The target is a DUF4936 domain-containing protein from Kyrpidia, possibly one domain of it: MVMWKVYIEYRVADDRERAFRAALPSLKKEMKELPGGAVSSWSLWEGWDQPNLFVEEVLCGSLQAAQGVAATVDSPAPTGERVEIVSPAEGRGAMAEGDAHHEEGDKERFLLPPQLNLLRQWAARRADLGAHRFHVWIFEER

The starting binder is a nanobody, numbered sequentially along its chain: EVQLVESGGGVVQPGGSLRLSCVASRITVSSVSMAWYRQTPGNQRDWLATILTSGTIVYADSVKGRFTVSRDNAKNTVYLQMNSLRPEDTALYYCRDDNHDYWGQGTLVTVSS

The site combines the target's helical residues R18, A19, A22, A23, R125, D128 and L129 with loop residues D15, R16 and T79. The binder's W47 and V58 cover the alanine patch, while S33, L52 and T53 gather around D128. Salt bridges join binder D46, R96 and D98 to target R18, D15 and R16, respectively. All structures and effects described here are model predictions, with no experimental test behind them.

## Step 1: positions 33 and 99

S33→Q + N99→K is predicted to bind far more weakly. In CDR1, S33 hydrogen-bonds to the backbone of target D128, while N99 in CDR3 only grazes target R16 and D128. Glutamine may be too long for the serine's place, but the variant has no reliable pose to confirm this.

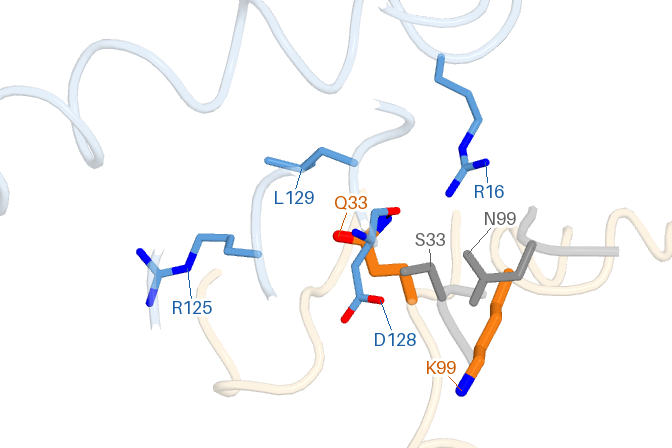
S33→Q + N99→K near target R16, R125, D128 and L129, with old side chains gray, new ones orange and target residues blue. In every panel, a dashed line is a polar contact in that particular model; the text goes by what most predictions agree on, which may be fewer bonds.

## Step 2: positions 33 and 99 again

With S33→N + N99→S, expected affinity falls sharply. Asparagine can still donate a hydrogen bond, but its geometry may not suit the backbone of target D128. The model cannot place this variant convincingly, so the starting design remains the parent sequence.

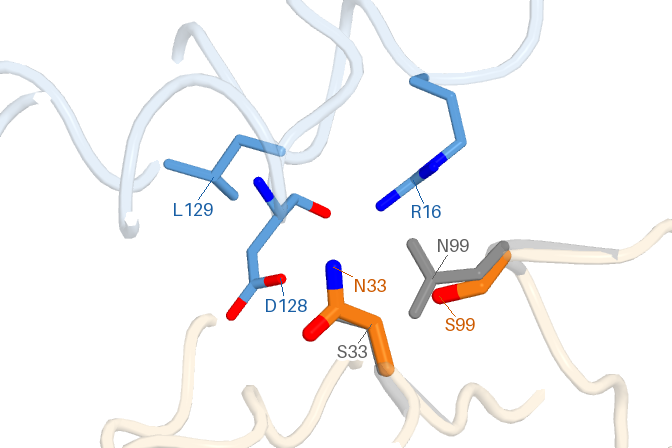
S33→N + N99→S on the parent's pose, near target R16, D128 and L129.

## Step 3: positions 33, 52 and 53

S33→T + L52→Q + T53→S is predicted to diminish binding greatly. In CDR2, L52 packs against target D128 and L129, and T53 touches T79 and hydrogen-bonds to D128. Both hydroxyls survive, so the polar replacement for leucine is a plausible culprit, though no dependable pose emerges.

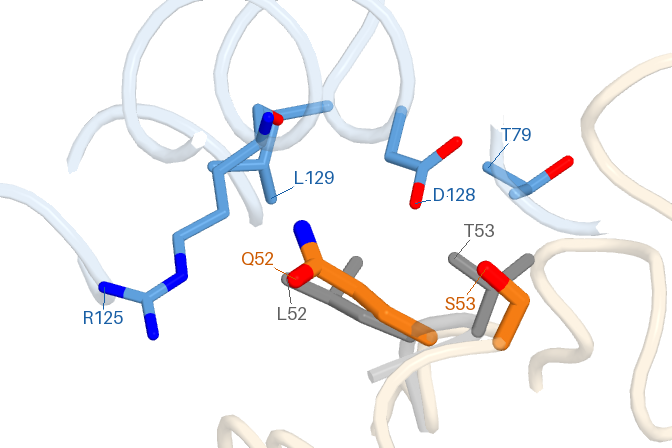
L52→Q and T53→S on the parent's pose, near target T79, R125, D128 and L129.

## Step 4: positions 52 and 98

By the model, L52→E + D98→E is much less likely to bind, and its placement is uncertain. Glutamate at 52 would set a negative charge beside target D128, where leucine offers nonpolar packing. The change at 98 lengthens the salt-bridge partner of target R16 but keeps its charge.

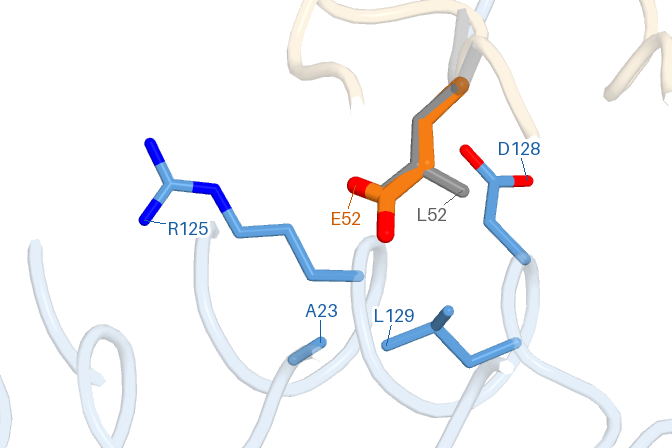
L52→E on the parent's pose, near target A23, R125, D128 and L129.

## Step 5: positions 33, 58 and 100

S33→P + V58→A + H100→T is expected to reduce affinity substantially. Proline removes the hydroxyl that bonds to target D128, and alanine offers less surface than V58 does to target A19, A22 and A23. Binder H100 has no lasting contact to lose. Without a credible pose, the effects cannot be separated.

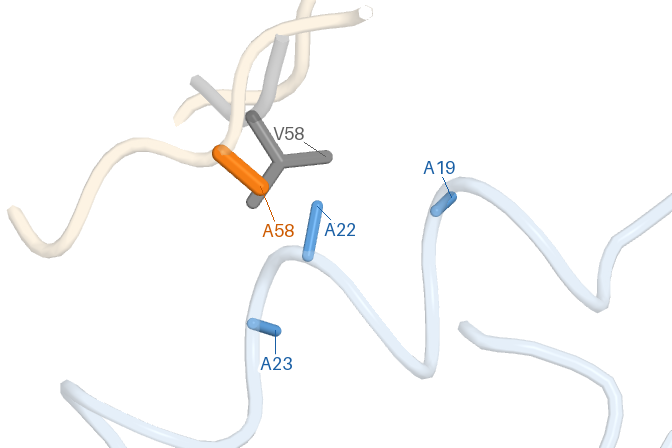
V58→A beside target A19, A22 and A23.

## Step 6: positions 33, 52 and 54

For S33→G + L52→H + S54→F, the prediction is much weaker binding, with no settled pose. Glycine gives up the side-chain bond to target D128, and histidine brings a polar ring toward L129. Phenylalanine adds bulk where S54 just brushes target R125. Any of these could be costly.

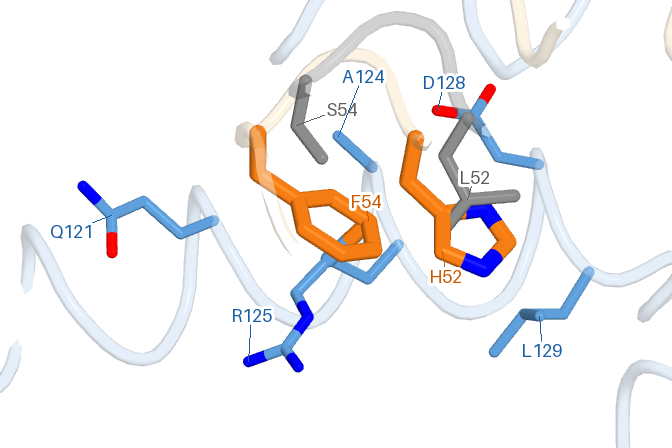
L52→H and S54→F near target Q121, A124, R125, D128 and L129.

## Step 7: positions 96, 98 and 99

R96→S + D98→A + N99→D is predicted to diminish binding severely. It removes CDR3's salt bridges to target D15 and R16 and introduces an acid near D128. Lost charge complementarity probably explains why the model finds no convincing arrangement.

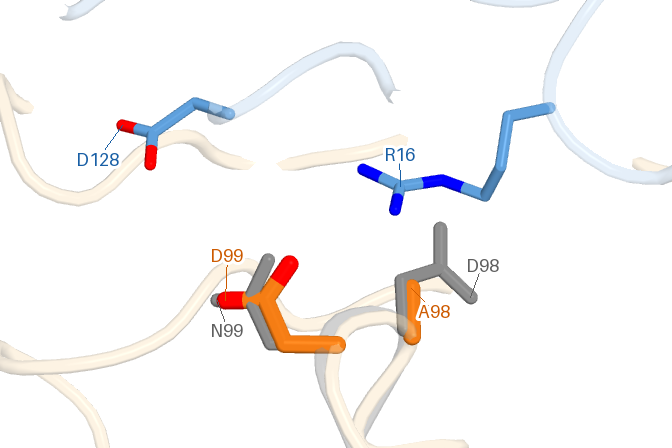
N99→D and D98→A on the parent's pose, near target R16 and D128.

## Step 8: positions 54 and 99

S54→P + N99→R is predicted to bind more tightly and becomes the parent sequence. Unlike the asparagine, R99 packs against target D128 and forms a salt bridge with it. P54 skims target R125 much as serine does, so arginine is the likelier contributor.

Neighboring binder residues adjust. S33 now packs on D128 and bonds to it through its own backbone, T53 trades its D128 hydrogen bond for a backbone bond to R125, and V58 loses A19.

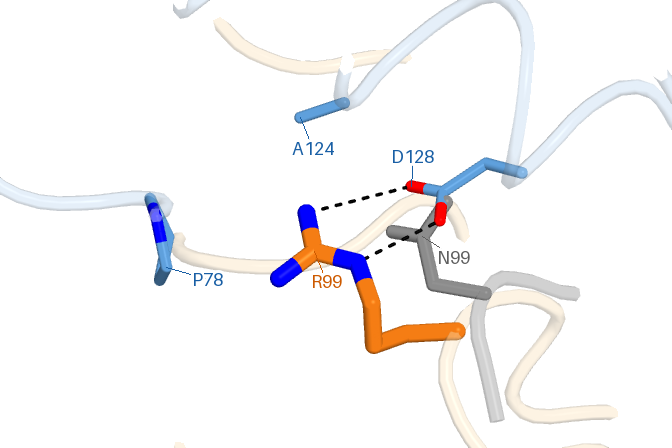
N99→R near target P78, A124 and D128, with the old binder laid onto the new pose.

## Step 9: positions 53, 54 and 99

T53→L + P54→G + R99→N is expected to reduce affinity steeply, and yields no trustworthy pose. Asparagine cannot keep the salt bridge to target D128. A larger side chain at 53 and a flexible glycine next door may also disturb the backbone bond to target R125.

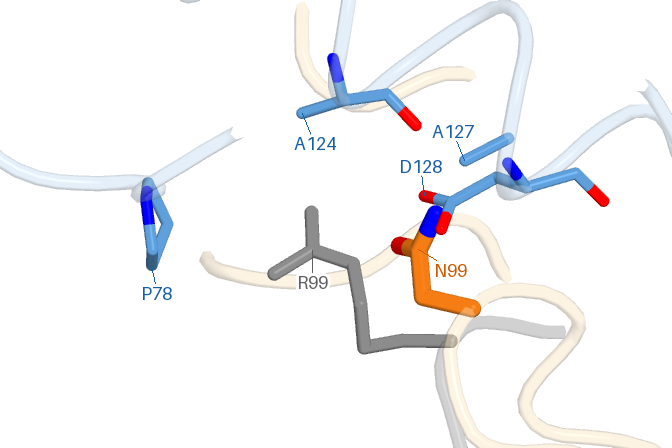
R99→N on the parent's pose, near target P78, A124, A127 and D128.

## Step 10: positions 30 and 99

The pair S30→G + R99→N is far less likely to bind, by the model, which cannot dock it with confidence. Binder S30 has no persistent target contact, so suspicion falls on losing the salt bridge from R99 to target D128. Glycine could still be loosening CDR1.

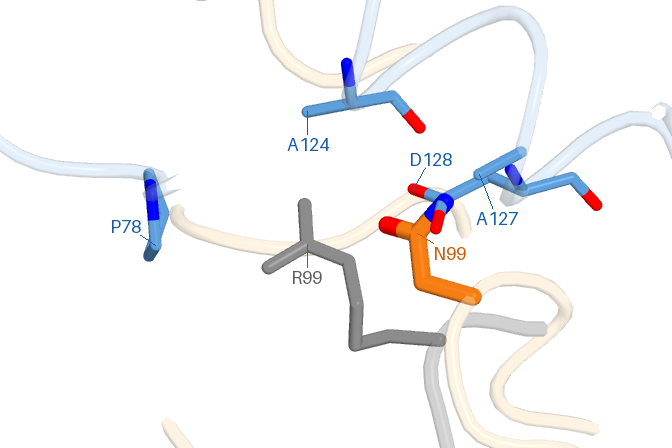
R99→N on the parent's pose, beside target P78, A124, A127 and D128.

## Step 11: positions 53, 96 and 99

Predicted binding is far weaker with T53→W + R96→Y + R99→N. Neutral residues replace the arginines that pair with target D15 and D128, and tryptophan may crowd the approach to R125. No reliable pose shows which matters most.

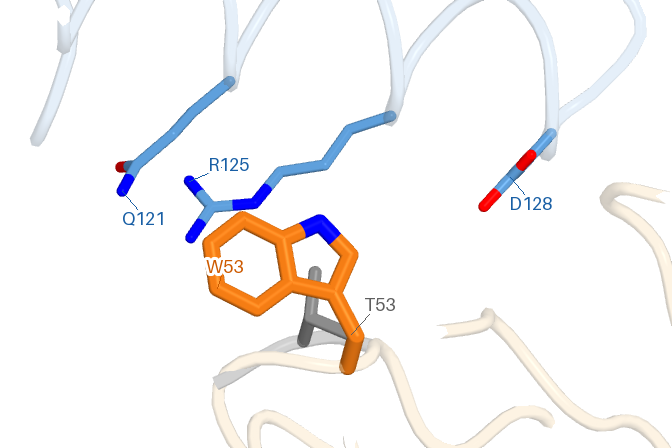
T53→W on the parent's pose, near target Q121, R125 and D128.

## Step 12: positions 50 and 98

T50→V + D98→E is predicted to boost binding, and both changes carry forward. In this parent, D98 holds target R16 through a backbone hydrogen bond. The longer E98 instead forms a salt bridge with R16 and packs against it and D128.

In CDR2, position 50 exchanges a glancing contact with target A19 for one with L129, and binder T56 gains hydrogen bonds to target E30 and R125. Neither change can take sole credit, but tolerance of E98 here points toward L52→E as the problem in step 4.

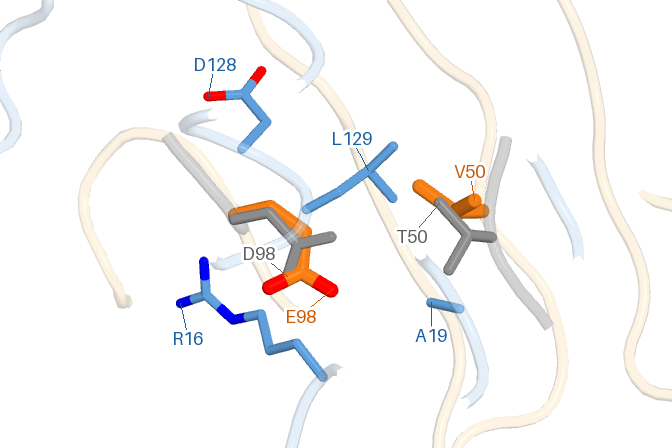
D98→E and T50→V near target R16, A19, D128 and L129.

## Step 13: positions 33, 54 and 98

S33→P + P54→S + E98→D is expected to enhance affinity, giving a new parent sequence with a shifted pose. P33 packs on target D128 without serine's hydrogen bond, and S54 stays peripheral. D98 keeps the salt bridge to target R16 and regains its backbone bond.

Binder L52 moves from target L27 onto D128, and T53 leaves R125 to hydrogen-bond with D128, while T56 loses target E30. The gain may come from CDR2 settling around D128. Proline at 33 is therefore acceptable in this setting, which casts more suspicion on V58→A in step 5.

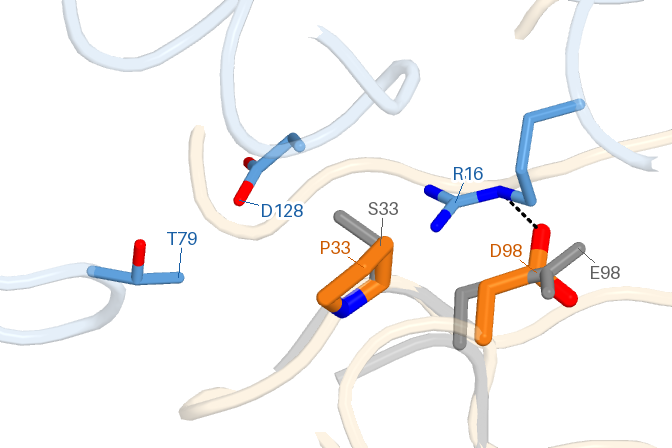
E98→D and S33→P near target R16, T79 and D128, with the old binder laid onto the new pose.

## Step 14: positions 33 and 58

P33→A + V58→A is predicted to bind much more weakly. Both changes trim nonpolar surface, from P33 against target D128 and from V58 against A22 and A23. The target's small alanines probably need a larger partner to fill the space, although the variant's pose is unresolved.

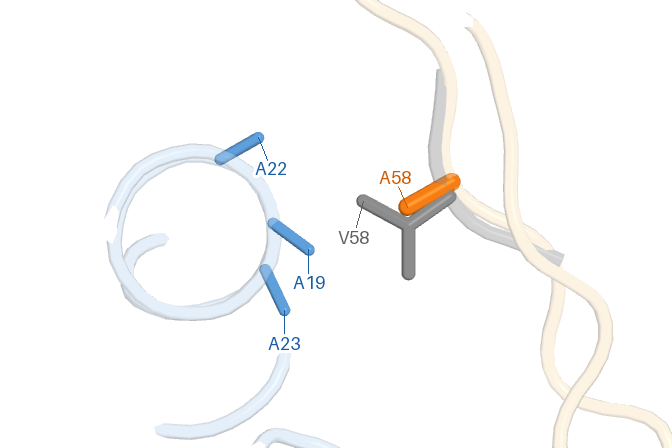
V58→A on the parent's pose, beside target A19, A22 and A23.

## Step 15: positions 33 and 99

With P33→A + R99→N, the model makes binding far less likely. The nanobody adopts a different pose, in which neither new residue holds a steady contact. R99 only grazes target R16 and T79 in this parent, so a broken salt bridge cannot explain the loss. Proline's packing on D128, or its rigidity, may matter.

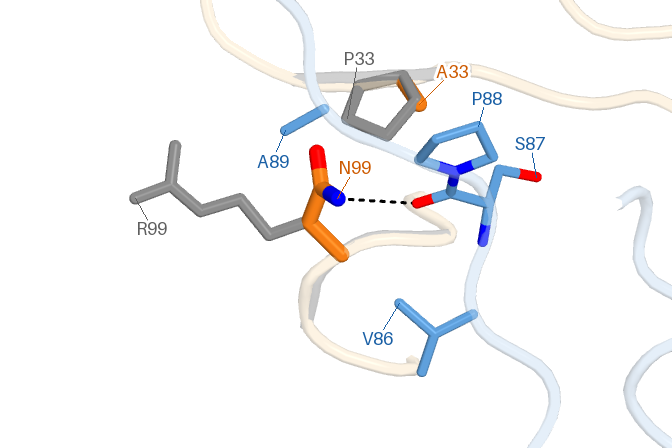
R99→N and P33→A near target V86, S87, P88 and A89, with the old binder laid onto the new pose.

## Step 16: positions 30, 31 and 96

S30→N + S31→N + R96→Y is predicted to diminish binding markedly, leaving no well-defined pose. Neither CDR1 serine has a stable contact, whereas R96 pairs with target D15. That salt bridge seems to outweigh any repulsion from nearby target R16, though the change is never tested alone.

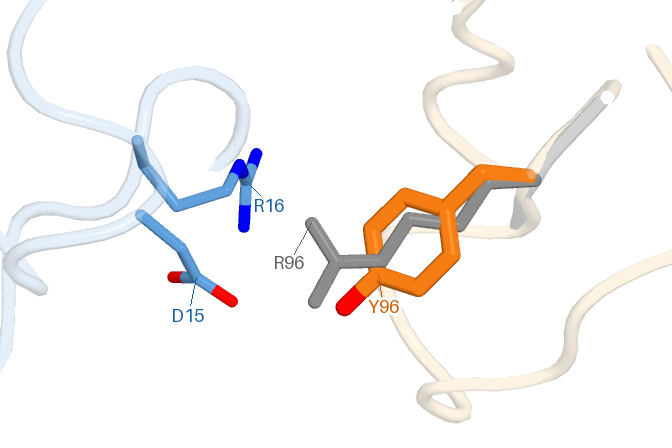
R96→Y on the parent's pose, near target D15 and R16.

## What the target wants

The best design comes from step 13: EVQLVESGGGVVQPGGSLRLSCVASRITVSSVPMAWYRQTPGNQRDWLAVILTSGTIVYADSVKGRFTVSRDNAKNTVYLQMNSLRPEDTALYYCRDDRHDYWGQGTLVTVSS

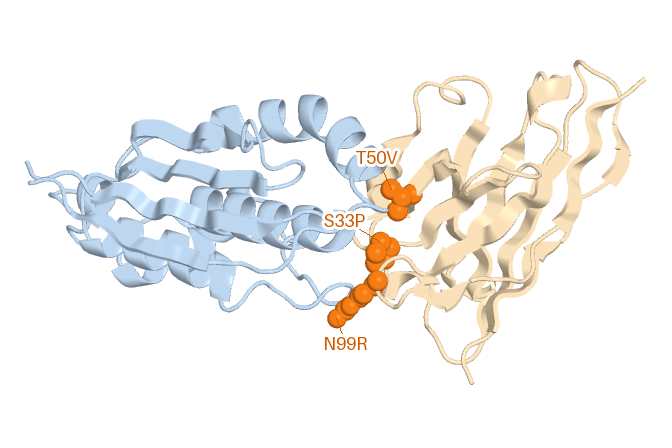
The final complex, with the target pale blue, the binder pale orange and side chains that differ from the start as orange spheres.

Its net changes are S33→P + T50→V + N99→R. It has a confidently modelled interface and is predicted to bind far more tightly than the start.

The predictions favor matched charges along target D15, R16 and R18: arginine at binder 96, an acid at 98 and aspartate at 46. They favor nonpolar cover from W47 and V58 over the target's alanine patch, although framework residues D46 and W47 are never varied. Around target D128, they favor proline or serine at 33, leucine at 52 reaching R125 and L129, and a hydrogen-bonding threonine at 53. Arginine at 99 is worth keeping, even though its final contacts do not explain why.

The changes to avoid are neutral residues at 96, polar or acidic ones at 52, bulky ones at 53, alanine at 33 or 58, and a return to asparagine at 99. Each is tested only alongside other changes, so these warnings remain inferences.